Scientist: What surface does this nanobody cover on its target, an antibiotic biosynthesis protein from an unclassified Streptomyces?

The target sequence is MRTDGVTADRLGLRLCDDLSFDAWHSVGHRIIDVSESSAWWIGDWIIFGQQCYRTRYRDAIAGTQLDYQTLRNYAWVARKFDIARRRAELTFQHHMEVAALPPVEQDHWLDFAIKFGWSRNELRKQIKAAGESPEGTESQPDPEAYQLRLVLSQDRIRRWRAAARRQNLDLADWIANAVDKAAS

The starting nanobody is QVKLEESGGGLVQAGGSLRLSCAASERISNLLAMAWFRQAPGAEREFVAVIFWANGATYYADSVKGRFTISRDNAKVTVYLQMNNLKREDTAVYFCAVYARASTGGGRVIIEYWGQGTQVTVSS

The two are predicted to dock like this:
């Protein structure tokens, strides 16, 4: 990075005494933008290496001086979000907070964070307050699964349970079977 | 179907106060939040304030902080917006929004319900 009155090296940033406020402000924004982007770039770099250089990949990342957990986290988040789904208005950390959620929920929470001006901590707090992890609410992952809630009278429940028993099925299976027959 | 009815709009002098209310026509399952948005002529709809139902947390646009207060009546799925020290820039149609969660096979989605809006006009 080289701008008039600004030099940088591995150990520091040197600013001349007569640097204008606008130049100082601009340099600061560029530094922050690079810092914010670096986690995405590392993640994308790792994903590319895994796909393209399988046997040589491990030796190359051993030389980076980044710890294994950091590299794993960056790659995992980057895999969850195609570049088109990444929100430029939000940080990498915002995306990390929702990375474990299904894509539909990721998009809604990220849109809320933009809309309401949330920090990543506020986003985390609101996700927790709204409910549990999606893994805790489903018995088995199935991307085509749909939950249907029925409110049935006691008379209808008795009749349907009796019919299910006659066919040696539990109630849910009996309902699904009956609806499948009607749909065929 | 859920209908939202805003009320309390009208004409008010600069520096004055107005209180908007928004009531849902029926109870809403899995209510997440209720919010106010506004839209001036020729502009995009912008966020004003939101209250989250589970913990009562509130958030405000910077332009209204300290002047507007969002509140709720838990018993009646109703949200209020107290608007104080009104300015000409606050002139807009104010919309109530409700955010509710619903389960799908692909995860939980957020359903939005919107009111028809109520006009607020701040004069002189």

Colleague: A largely helical patch, where the target's Phe112, Phe116 and Trp118 form an aromatic center flanked by Glu105, His108 and Gln126. Numbering runs sequentially along each chain. All structures and binding outcomes here are model predictions, not measurements.

Scientist: What does the first trial, N55V in CDR2, do?

Colleague: By the model, it makes the nanobody less likely to bind. Asn55 rests against the target's Ala129, while the valine variant has no reliable placement. This site may prefer a polar side chain to a branched, greasy one.

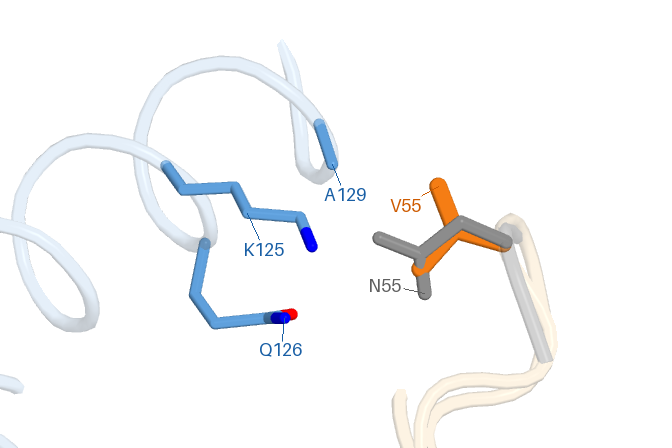
N55V near the target's Lys125, Gln126 and Ala129, with the old side chain gray, the new one orange and target residues blue. The close-ups each come from a single predicted structure, whose polar contacts are dashed; the discussion ignores those that don't recur across predictions.

Scientist: And N55S with I110E in CDR3?

Colleague: Predicted binding is less likely, with no dependable pose. Ile110 lies against the target's His108 and Phe112, and its backbone hydrogen-bonds to His108. A charge may suit that ring-lined spot poorly, but the serine could also contribute.

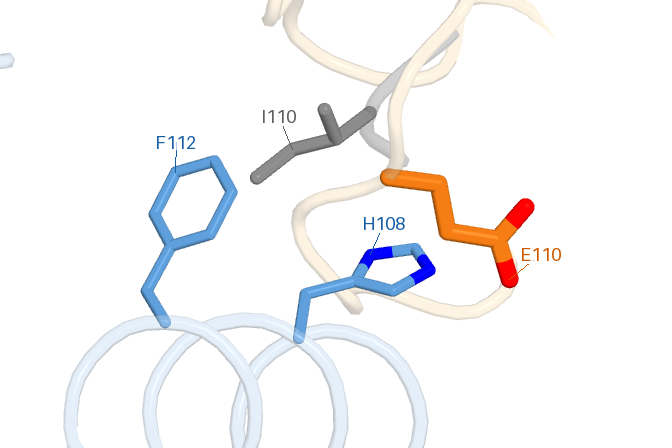
I110E beside the target's His108 and Phe112.

Scientist: What about G107F and R108S, both in CDR3?

Colleague: The model rates this pair less likely to bind and cannot place it reliably. Gly107 only grazes the target's Pro102 and Glu105, whereas Arg108 holds Glu105 through a salt bridge and a backbone hydrogen bond. Serine cannot form that bridge, and phenylalanine may crowd the loop.

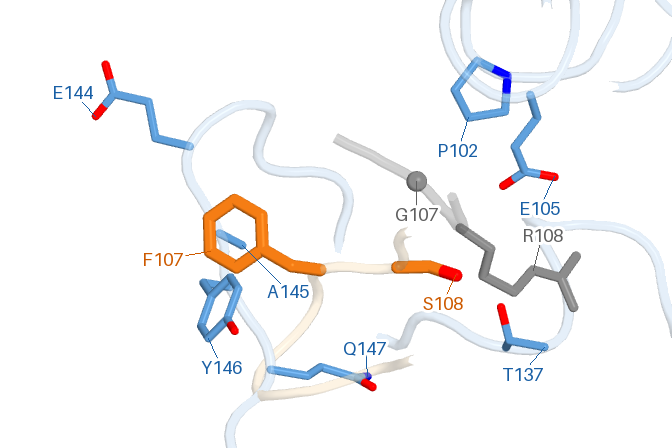
G107F and R108S, with target residues including Pro102 and Glu105.

Scientist: How do F52V in CDR2 and G105L in CDR3 fare?

Colleague: They lower the predicted chance of binding, and the pose is uncertain. The binder's Phe52 spans the target's Phe112, Phe116 and Trp118, while Gly105 has no consistent partner. Valine probably covers those rings less well, though the leucine may matter too.

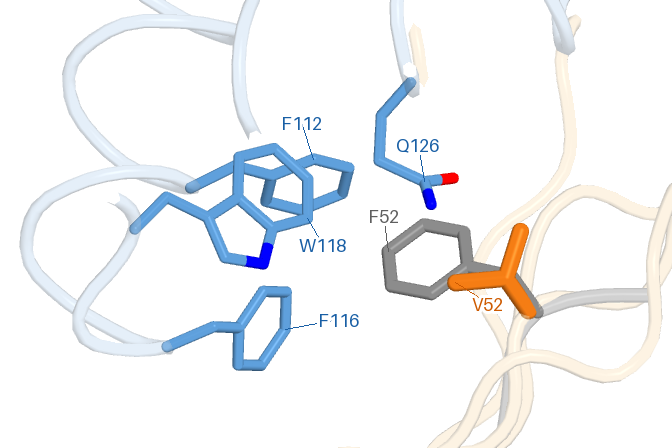
F52V among the target's Phe112, Phe116, Trp118 and Gln126.

Scientist: What happens with Y59R in CDR2 and Y99R in CDR3?

Colleague: Binding becomes less likely in the model, which finds no convincing pose. Tyr59 leans on the target's Trp118 and hydrogen-bonds to Gln126, and Tyr99 meets Phe112. Both substitutions put a flexible, charged chain against aromatic surface, so either could be responsible.

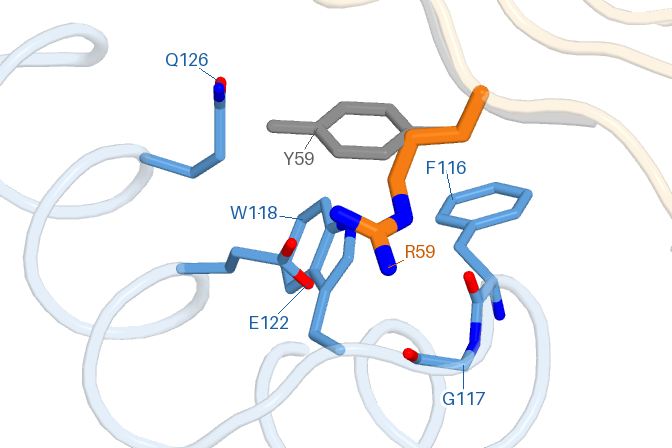
Y59R near the target's Phe116, Trp118, Glu122 and Gln126.

Scientist: And Y99H alone?

Colleague: That is also less likely to bind, by the model, and its placement is unclear. Histidine keeps a ring, but a smaller, more polar one, which probably matches the target's Phe112 less well than tyrosine does.

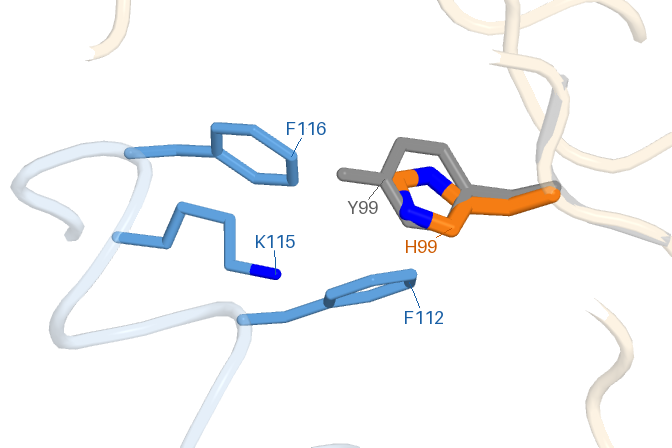
Y99H near the target's Phe112, Lys115 and Phe116.

Scientist: What comes of F52L with R101E in CDR3?

Colleague: The prediction is a variant less likely to bind, without a trustworthy pose. Leucine lacks the flat face Phe52 offers the target's rings, and glutamate replaces Arg101's salt bridge to the target's Glu105 with a like charge. Their effects cannot be separated.

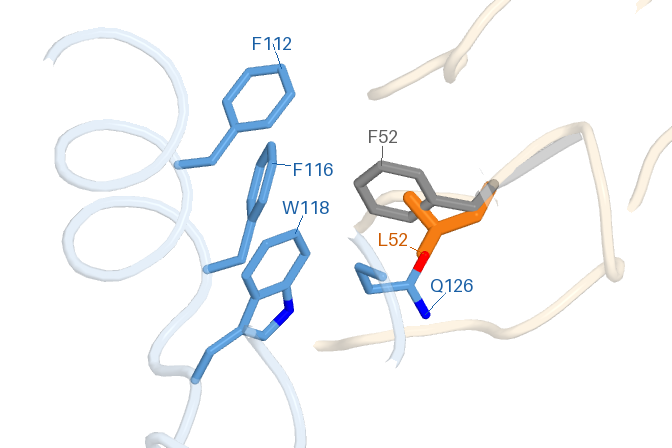
F52L among the target's Phe112, Phe116, Trp118 and Gln126.

Scientist: How about A57S in CDR2?

Colleague: The modelled likelihood of binding stays about level. Ala57 brushes the target's Gln126, and serine hydrogen-bonds to it as the pose shifts. That bond may merely replace one to water. The starting design remains the parent sequence.

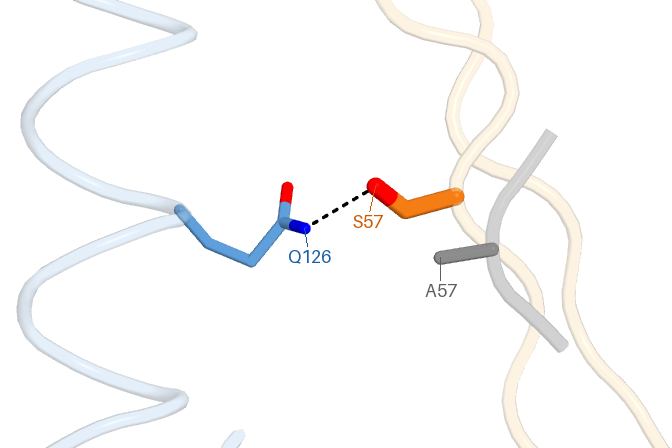
A57S beside the target's Gln126.

Scientist: What does G106Y in CDR3 do?

Colleague: This one is more likely to bind, by the model, and becomes the parent sequence. Glycine skims the target's Pro102, and tyrosine skims both Pro102 and Val104. Such faint contacts do not explain the gain, although replacing glycine might restrain the loop.

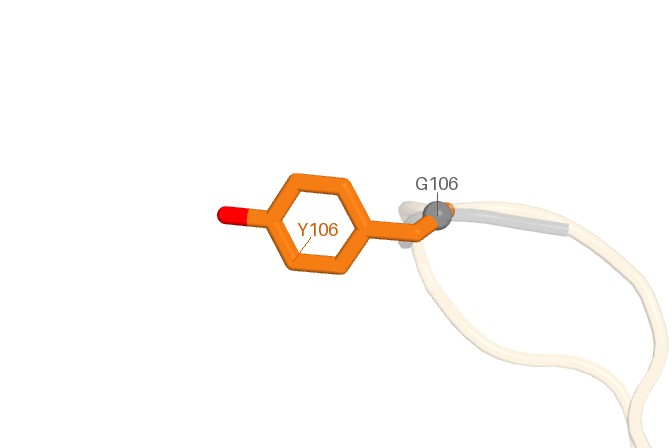
G106Y, with no target residue close enough to be drawn.

Scientist: And N55D on that parent sequence?

Colleague: It raises the predicted chance of binding and is carried forward. Asn55 here only lightly meets the target's Gln126 and Ala129. In a shifted pose, aspartate hydrogen-bonds to Gln126 and sits against Ala129, and the binder's Tyr59 gains packing against Gln126. Unlike valine or serine, aspartate keeps asparagine's shape, and its charge may make it a better hydrogen-bond acceptor.

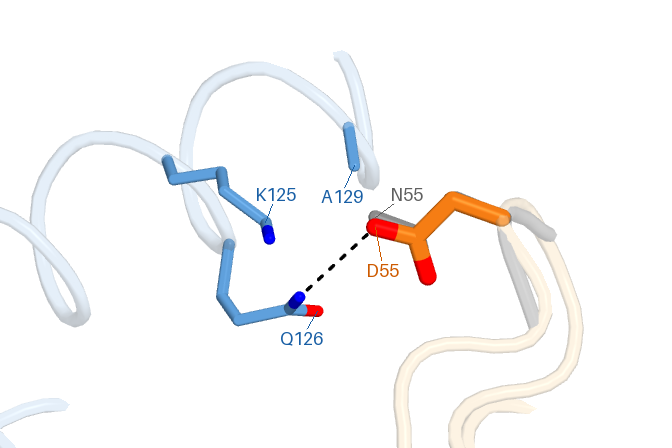
N55D near the target's Lys125, Gln126 and Ala129.

Scientist: What about G105S?

Colleague: The model finds it about as likely to bind, so it is not kept. Neither glycine nor serine has a lasting target contact. The pose moves and the binder's Val109 gains contact with the target's His108, with no evident benefit.

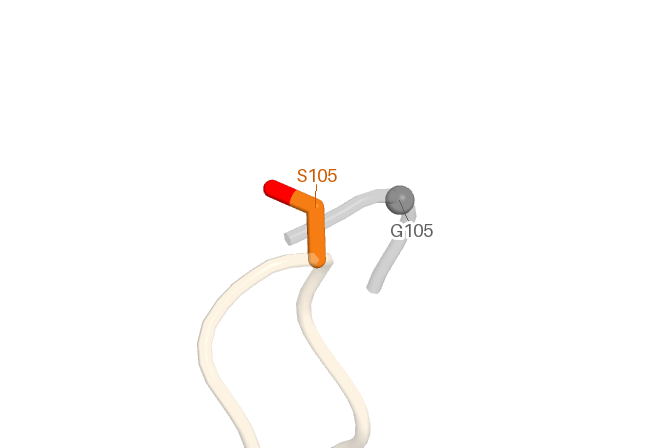
G105S, with no target residue near enough to be shown.

Scientist: How does Y59H fare?

Colleague: It is far less likely to bind, by the model, and has no reliable pose. In the parent sequence, Tyr59 lies against the target's Trp118, Glu122 and Gln126 and hydrogen-bonds to Gln126. Histidine is shorter and probably cannot supply both that packing and that bond.

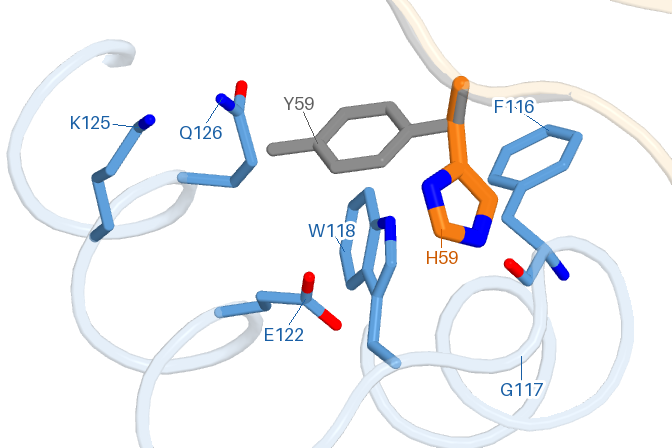
Y59H, with target residues including Trp118, Glu122 and Gln126.

Scientist: And A54K in CDR2?

Colleague: Predicted binding is essentially unchanged, and the parent sequence stays. Lysine, like alanine, just grazes the target's Ala129. The pose shifts and the binder's Arg101 hydrogen-bonds to the backbone of the target's Ala130, without apparent advantage.

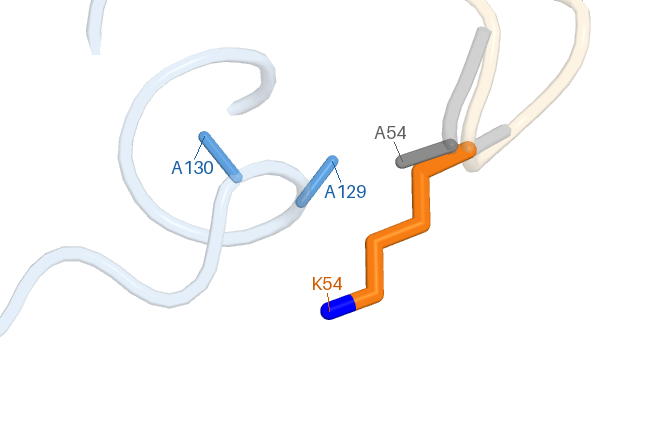
A54K near the target's Ala129 and Ala130.

Scientist: What happens with Y99K?

Colleague: The predicted likelihood of binding falls sharply, and the pose is uncertain. Tyr99 now covers the target's Phe112 and Phe116, and lysine offers them a thin chain with a charged tip. Together with the histidine and arginine variants, this suggests a need for a large, uncharged ring.

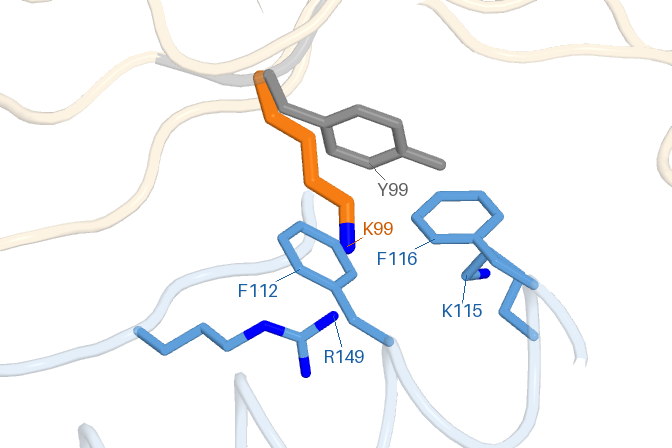
Y99K, with target residues including Phe112, Lys115 and Phe116.

Scientist: What about A54K together with I110L?

Colleague: The pair is more likely to bind, by the model, and both are kept. In a shifted pose, position 54 goes from grazing the target's Ala129 to lying against Ser133 and Pro134. Leu110 reaches the target's His108 and Phe112, where the parent sequence's isoleucine meets only His108. The binder's Arg101 gives up its salt bridge to Glu105 and settles against His108. Since A54K alone changes little, leucine's fit may be the difference, by itself or with the lysine, but I110L is never tried alone.

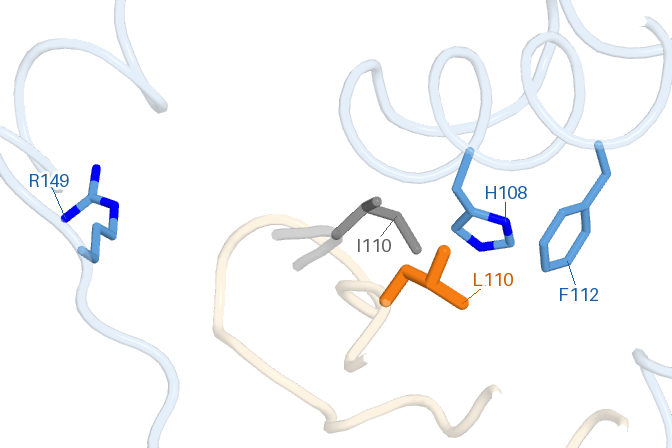
I110L, with target residues including His108 and Phe112.

Scientist: Which design is best overall?

Colleague: The one carrying A54K, N55D, G106Y and I110L. By the model, it is far more likely to bind than the start, though confidence in its interface is only moderate.

Its sequence is QVKLEESGGGLVQAGGSLRLSCAASERISNLLAMAWFRQAPGAEREFVAVIFWKDGATYYADSVKGRFTISRDNAKVTVYLQMNNLKREDTAVYFCAVYARASTGYGRVLIEYWGQGTQVTVSS

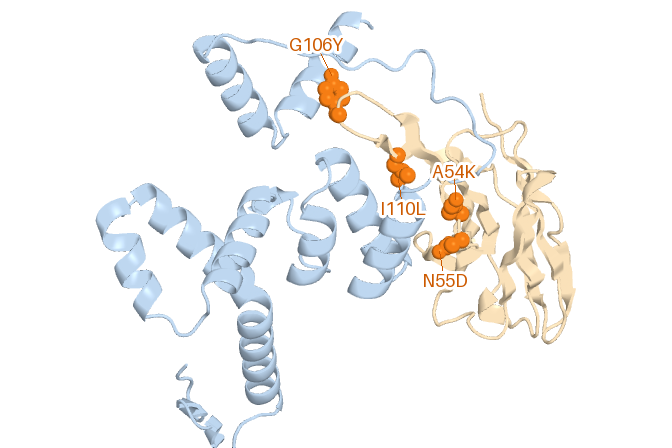
The final complex, with the target pale blue, the binder pale orange and side chains that differ from the start as orange spheres.

Scientist: So what does this target want from a binder?

Colleague: The predictions favor aromatic binder residues Phe52, Tyr59 and Tyr99 over the target's Phe112, Phe116 and Trp118, supported by nonpolar Leu32, Phe47, Val50 and Leu110. At the edges, they favor Asp55 and Tyr59 hydrogen-bonding to the target's Gln126, and retain Arg108 paired with its Glu105. Tyrosine at binder position 106 helps for unclear reasons, and Lys54 comes with a gain only alongside Leu110.

They disfavor valine at binder position 55, histidine at 59 or 99, and lysine at 99. Shrinking Phe52, putting a charge at 110 or replacing Arg101 or Arg108 also looks risky, though that evidence comes only from paired substitutions.